# Reworking an antibody against an MmcQ/YjbR family protein

The target is an MmcQ/YjbR family DNA-binding protein from Coriobacteriales, possibly a single domain of it. The site is largely helical, with acidic and basic side chains interspersed among hydrophobic ones.

Target sequence: MDFANVDKRLLSLKCDPDRILELRAEWPDAVLPGYYSDGRTWISVDLDADLSEGLVLDLCDLSYRLVVAKLPKRVQRELAGG

Starting antibody Fv: VH: QVQLQQSGAELVKPGASVKLSCKASGYSFTGYVMYWVKQRPGQGLEWIGEIIISEDSTNFNEKFKSKATLTVDKSSSTAYMQLSSLTSEDSAVYYCTRFYYNFYWGQGTLVTVSA VL: DIQMTQSPASLSVSVGETVTITCRASENIINRLAWYQQKQGKSPQLLVYAASYLADGVPSRFSGSGSGTQYSLKINSLQSEDFGSYYCQHAGILLSTFGGGTKLEIK

Folding the sequences together gives this model.
Amino acid sequence: MDFANVDKRLLSLKCDPDRILELRAEWPDAVLPGYYSDGRTWISVDLDADLSEGLVLDLCDLSYRLVVAKLPKRVQRELAGG
Amino acid sequence: QVQLQQSGAELVKPGASVKLSCKASGYSFTGYVMYWVKQRPGQGLEWIGEIIISEDSTNFNEKFKSKATLTVDKSSSTAYMQLSSLTSEDSAVYYCTRFYYNFYWGQGTLVTVSA
Amino acid sequence: DIQMTQSPASLSVSVGETVTITCRASENIINRLAWYQQKQGKSPQLLVYAASYLADGVPSRFSGSGSGTQYSLKINSLQSEDFGSYYCQHAGILLSTFGGGTKLEIK
């Protein structure tokens, strides 16, 4: 019946716990709990949901920044093009 | 309502330090990155650096690495920038800004360095 | 380090004209570019983010375009409230750089 739900495009993103609560409250059908994590620092974003492309880009960029922030400063500098 | 409320104008002597504040309200403070920006009178904008608030992680424009220190107080949702060893070159308006999605700017803090 | 070269530095135009302001990056910045308007005595305000997306409340006469190293802000049918200074910004992951600015004056 609901074959489209099996093929949903979900993007797993790292996110601050406080912001996860904010996002899940505002877009509960598009911003879902992280599937393979404790859900405290990860979300799943439904790319087929009615979210602005700007918000999705912001969440992706922030997720990358959070991952990079855990790396040694030298590695971070090399990723920034230095 | 997202707001960034910056501390009042500062008149300081050369060689001193100053600590500017930026109090955030209306959003999840730790979920964002805070930028700091300098603007000298009649001049353009200069990016000073950023703090990834949840990680207490900072990155700086090389020009400002020895000048500025960025910190946060998560419990009061307040970001701080300390400027050290002040000279007349540091006389400027300083802005805090929440970067990405519905970008918001503080009203600016004027710092005047005068003998 | 990424340099942003913004041009022109100043521009004198009449109401109703179309204006294009450009920014060139010293390397590919993959659309991580914002445009700001700053009126005298006020904080900058976002016009465009991610090269081409209009910020909320920005009139449709503003548009951003470009990719790679070359980006533009276009203002169609200039209004009297549009004069002021305009800045591009490379909003990179760990570093950011503003362009030198463009002062837009009414002729």

Residues are numbered sequentially along each chain. Every structure and binding effect described here is computed, not measured. Each candidate is compared with the parent sequence, the best design up to that point.

## 1. Heavy-chain S28T, G31D, Y101F and light-chain L95R

Heavy-chain S28 touches target D18 and hydrogen-bonds to E22, the heavy-chain G31 backbone bonds to target R19, and heavy-chain Y101 lies against target G54, L55 and D58. Light-chain L95 meets target A80.

Together the edits bring a large predicted loss. No reliable pose emerges, and the damage cannot be assigned to any one edit.

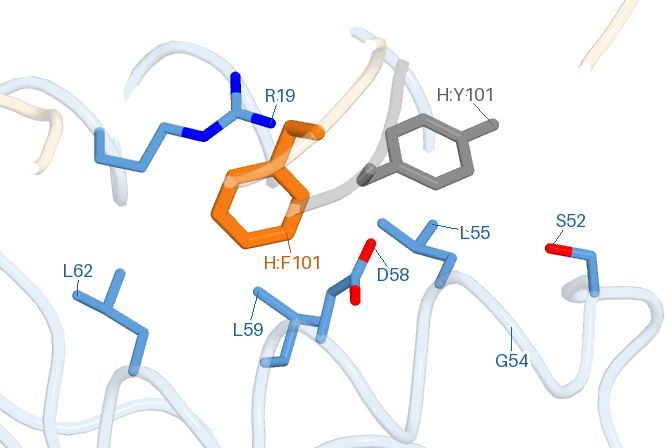
Heavy-chain Y101F near target G54, L55 and D58, with the old side chain gray, the new one orange and target residues blue. In every panel, a dashed line is a polar contact in that particular model; only those that persist from model to model count as bonds in the text.

## 2. Heavy-chain G31R, S54D, Y100Q and light-chain R32L

Heavy-chain G31 bonds to target R19, and heavy-chain S54 rests against target D16. Heavy-chain Y100 contacts target D58, D61 and R65, hydrogen-bonding to D61, which also forms a salt bridge with light-chain R32.

Predicted affinity is far lower, and the antibody cannot be placed with confidence. Removing a salt bridge and setting an aspartate beside target D16 are both plausible costs, though neither is isolated.

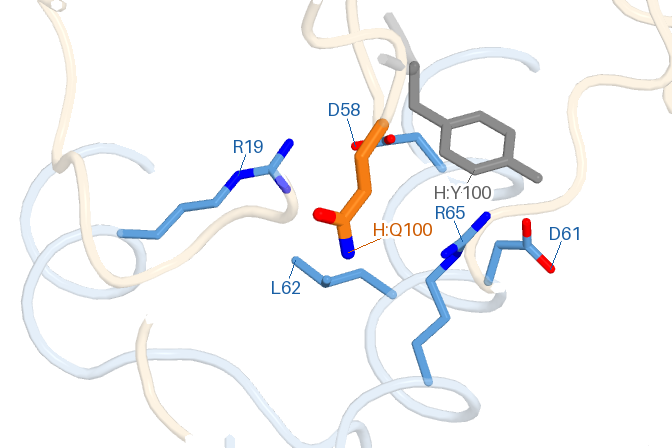
Heavy-chain Y100Q laid onto the parent's pose, near target D58, D61 and R65.

## 3. Light-chain G92D

Light-chain G92, in CDR-L3, hydrogen-bonds through its backbone to target R65.

The edit is predicted to be severely damaging, leaving no trustworthy pose. An aspartate might seem a natural partner for arginine, but this loop may need glycine's small size or backbone freedom.

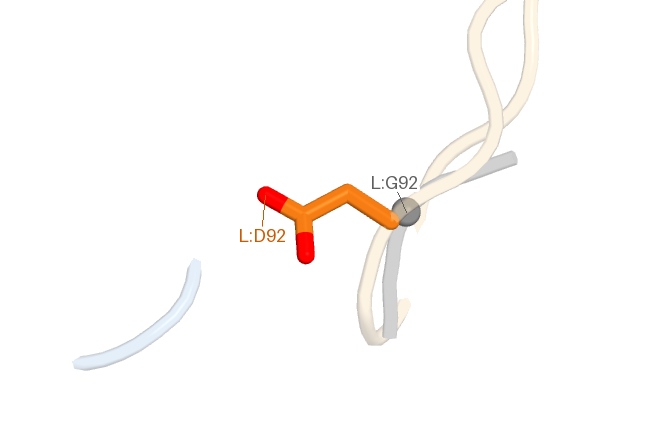
Light-chain G92D, with no target residue near enough to be drawn.

## 4. Heavy-chain E50P

Heavy-chain E50, in CDR-H2, forms a salt bridge with target R65.

The result is a large predicted loss, with no dependable model of the complex. Proline removes the countercharge and may also distort the strand, so the cost could be both electrostatic and structural.

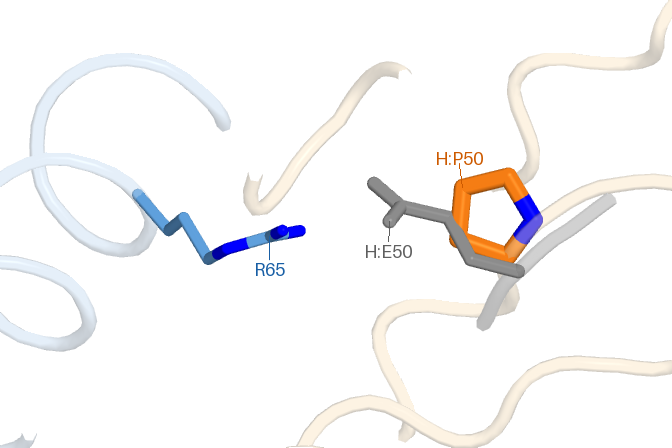
Heavy-chain E50P laid onto the parent's pose, beside target R65.

## 5. Light-chain L94P

Light-chain L94 reaches from CDR-L3 to target V68, Q76 and A80.

Proline is predicted to be tolerated, without displacing the parent sequence. It retains only the A80 contact. Light-chain I93 picks up target D61, while heavy-chain T58 loses its backbone bond to target K73. Leucine's full reach appears dispensable.

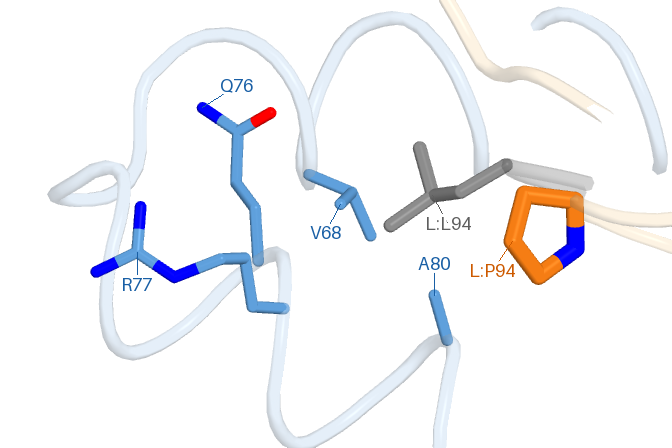
Light-chain L94P with target V68, Q76 and A80.

## 6. Heavy-chain F99L

Heavy-chain F99, in CDR-H3, only grazes target R65.

Predicted affinity is essentially unchanged, so the parent sequence stays. Leucine makes the same glancing contact, suggesting that the aromatic ring contributes little.

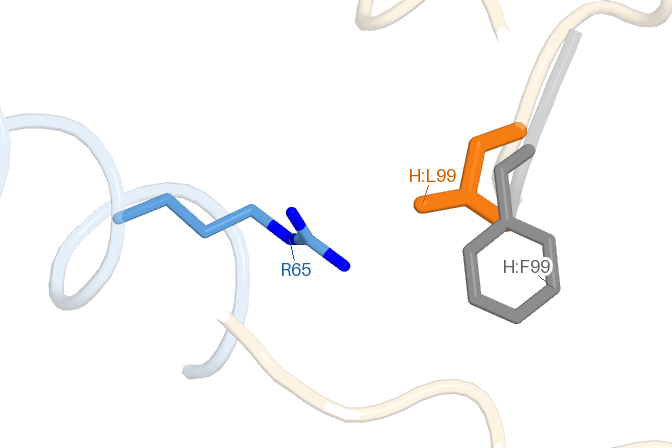
Heavy-chain F99L beside target R65.

## 7. Heavy-chain Y100G

Heavy-chain Y100 lies across target D58, D61 and R65 and hydrogen-bonds to D61.

Removing its side chain gives a predicted gain, and this candidate becomes the parent sequence. Glycine merely brushes D58. Light-chain I93 gains target D61, and light-chain L94 releases target Q76. The contacts alone do not explain the improvement; perhaps the ring crowds these charged residues, or glycine lets CDR-H3 relax.

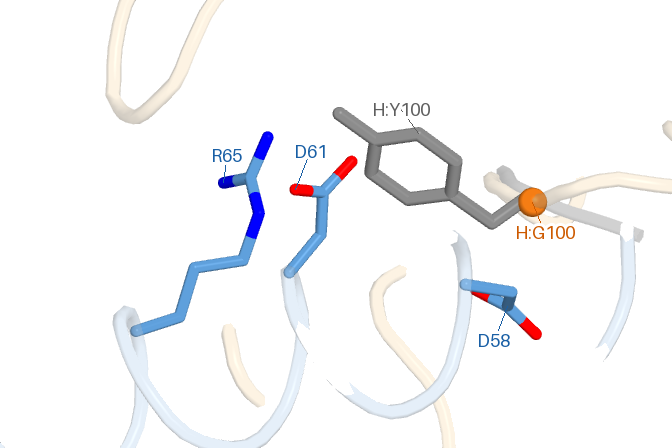
Heavy-chain Y100G with target D58, D61 and R65.

## 8. Light-chain R32N

Light-chain R32, in CDR-L1, pairs its charge with target D61.

Predicted affinity is lower, and the edit is dropped. Asparagine makes no lasting target contact, probably because it lacks both the length and the positive charge needed to engage the carboxylate.

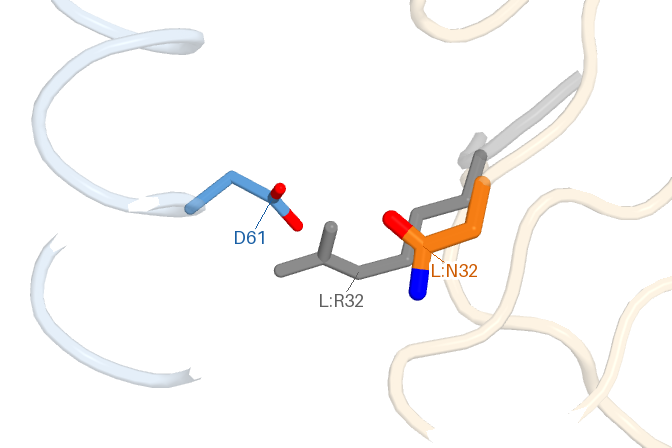
Light-chain R32N and target D61.

## 9. Heavy-chain Y32H, N59A and light-chain Y49F, G92N

Heavy-chain Y32 rests on target R19 and hydrogen-bonds to R19 and E22, while heavy-chain N59 skims target K73 and Q76. Light-chain Y49 covers target G54, and the light-chain G92 backbone bonds to target R65.

The combination is predicted to be damaging and is set aside. Heavy-chain H32 still touches R19 but loses both bonds, and heavy-chain A59 has no stable contact. Light-chain F49 keeps G54, whereas light-chain N92 only grazes R65. Target D61 trades light-chain I93 for heavy-chain F99. The missing hydrogen bonds are a likely, though unisolated, cause.

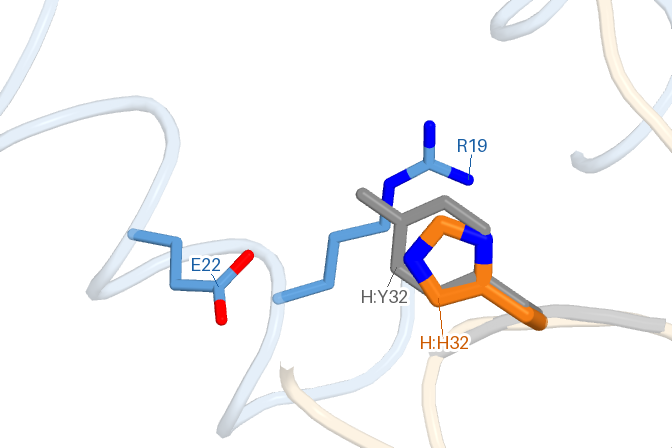
Heavy-chain Y32H with target R19 and E22.

## 10. Heavy-chain Y32Q, S54G, T58Y and light-chain R32S

Heavy-chain Y32 bonds to target R19 and E22, heavy-chain S54 touches target D16, and the heavy-chain T58 backbone bonds to target K73. Light-chain R32 supplies the salt bridge to target D61.

This candidate shows a predicted loss and is not kept. Heavy-chain Q32 and G54 scarcely reach R19 and D16, respectively, while heavy-chain Y58 and light-chain S32 lose steady contact. Neighbors gain and shed contacts, including a new backbone bond from heavy-chain Y101 to target D58. The lost salt bridge probably contributes, as candidate 8 suggests.

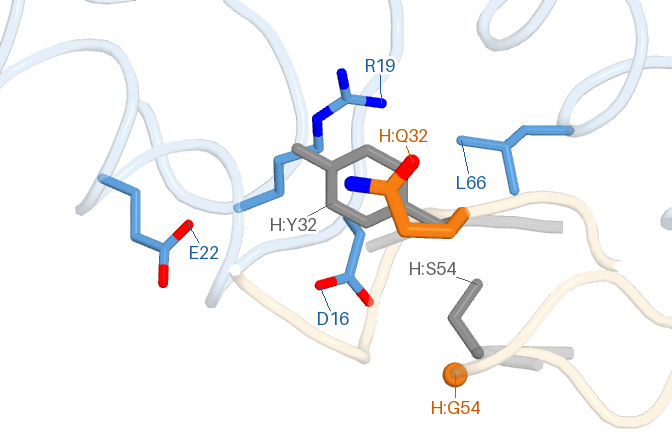
Heavy-chain Y32Q and S54G near target D16, R19 and E22.

## 11. Heavy-chain F99G

In the current parent sequence, heavy-chain F99 sits against target R65.

Glycine is predicted to be neutral and is not adopted. The contact disappears, as do hydrogen bonds from light-chain Y53 to target E53 and from light-chain G92 to target R65. With leucine also tolerated, heavy-chain position 99 seems undemanding, although the contacts do not show why these losses cost so little.

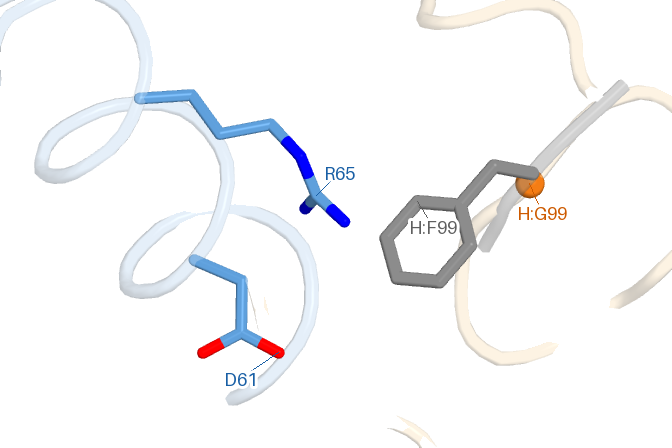
Heavy-chain F99G near target D61 and R65.

## 12. Light-chain I93L

Light-chain I93 nestles against target D61, Y64 and R65.

Predicted affinity is higher, and the edit enters the parent sequence. Leucine keeps D61 and Y64 but no longer leans on R65, and light-chain L94 gains target L79. Moving the side-chain branch away from the backbone may let CDR-L3 settle better against the helical surface.

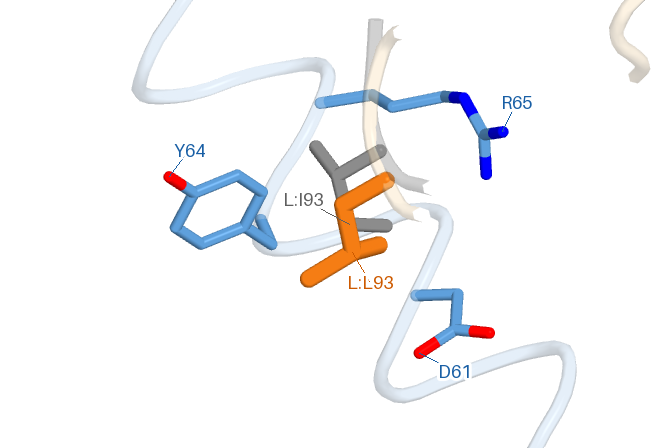
Light-chain I93L with target D61, Y64 and R65.

## 13. Heavy-chain I52L, S57L, Y101W and N102S

Heavy-chain I52 contacts target R65, and heavy-chain S57 brushes target A69 and Q76. Heavy-chain Y101 covers target G54, L55 and D58, with a backbone bond to D58. Heavy-chain N102 has no steady partner.

The set is predicted to be advantageous, and all four edits are carried forward. On the heavy chain, L52 spans target R65 and L66, L57 rests on target A69, and S102 remains unengaged. Heavy-chain W101 covers target G54, L57 and D58 and hydrogen-bonds to D61, replacing the bond to D58. Light-chain L94 loses target V68. Broader hydrophobic coverage and an indole able to donate a hydrogen bond plausibly help, but no edit can be credited individually.

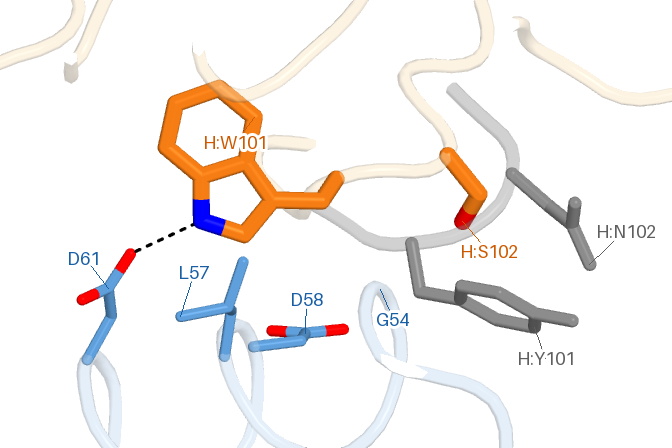
Heavy-chain Y101W and N102S near target G54, L57, D58 and D61, with the old binder laid onto the new pose.

## 14. Heavy-chain S28N

Heavy-chain S28 touches target D18 and bonds to target E22 through both backbone and side chain.

The edit brings a predicted loss and is discarded. Asparagine keeps the D18 contact and the backbone bond to E22, but its side chain bonds to the D18 backbone instead. Light-chain L94 gains target Y64. Serine's short hydroxyl, hydrogen-bonded to a carboxylate, may simply be the better fit.

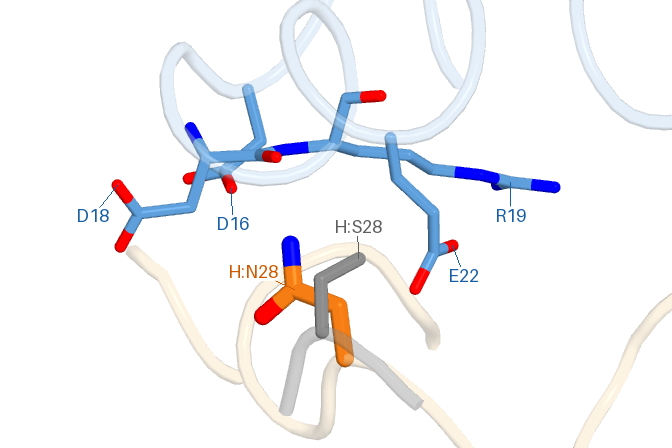
Heavy-chain S28N with target D18 and E22.

## 15. Heavy-chain G31I

Heavy-chain G31, in CDR-H1, offers its backbone to target R19.

Predicted affinity is much lower, no credible pose remains, and the parent sequence stands. A side chain here probably obstructs the close approach to R19 or strains the loop. That would also fit the aspartate and arginine in candidates 1 and 2, although those came with other edits.

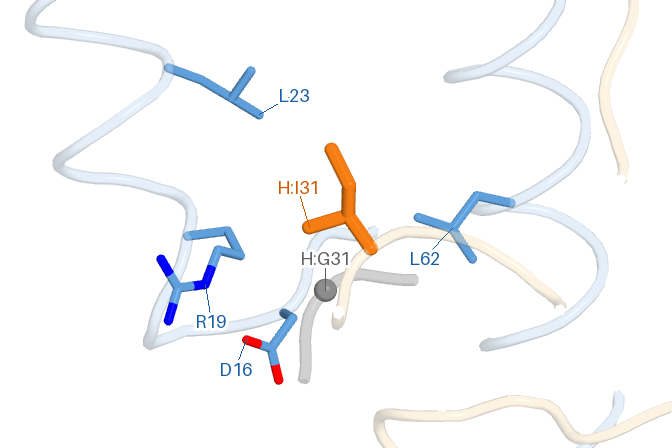
Heavy-chain G31I near target D16, R19, L23 and L62.

## What this target wants from a binder

The best design is candidate 13, which carries heavy-chain I52L, S57L, Y100G, Y101W and N102S with light-chain I93L. Its predicted affinity is far higher than at the start, though confidence in the modelled interface is only moderate.

Final sequence: VH: QVQLQQSGAELVKPGASVKLSCKASGYSFTGYVMYWVKQRPGQGLEWIGEILISEDLTNFNEKFKSKATLTVDKSSSTAYMQLSSLTSEDSAVYYCTRFGWSFYWGQGTLVTVSA VL: DIQMTQSPASLSVSVGETVTITCRASENIINRLAWYQQKQGKSPQLLVYAASYLADGVPSRFSGSGSGTQYSLKINSLQSEDFGSYYCQHAGLLLSTFGGGTKLEIK

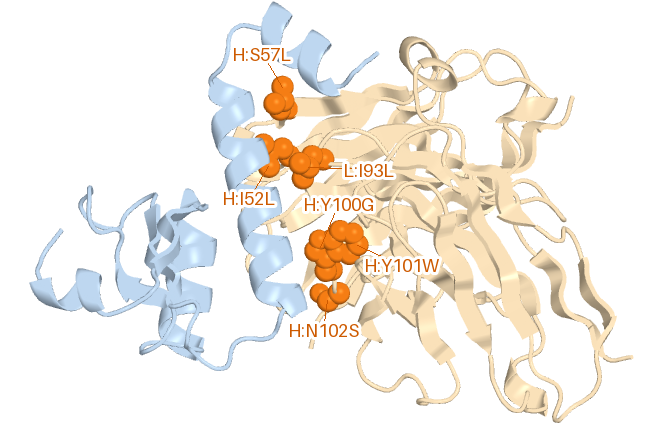
The final complex, with the target pale blue, the binder pale orange and side chains that differ from the start as orange spheres.

The predictions favor countercharges for two central target residues: heavy-chain E50 for R65 and light-chain R32 for D61. Around target R19 and E22, they favor a small hydroxyl at heavy-chain 28, glycine at heavy-chain 31 and, less certainly, tyrosine at heavy-chain 32. Light-chain 92, beside target R65, is also best left as glycine.

Shape matters around that polar core. The models prefer glycine to tyrosine at heavy-chain 100, and leucine to isoleucine at light-chain 93, against target Y64. As a group, they favor leucines at heavy-chain 52 and 57, facing target L66 and A69, with tryptophan at heavy-chain 101 over target G54 to D61. Heavy-chain 99 and light-chain 94 accept the substitutions tried.

The predictions argue against adding side chains at heavy-chain 31 or light-chain 92, disrupting either central salt bridge, or keeping a large residue merely because it makes many contacts.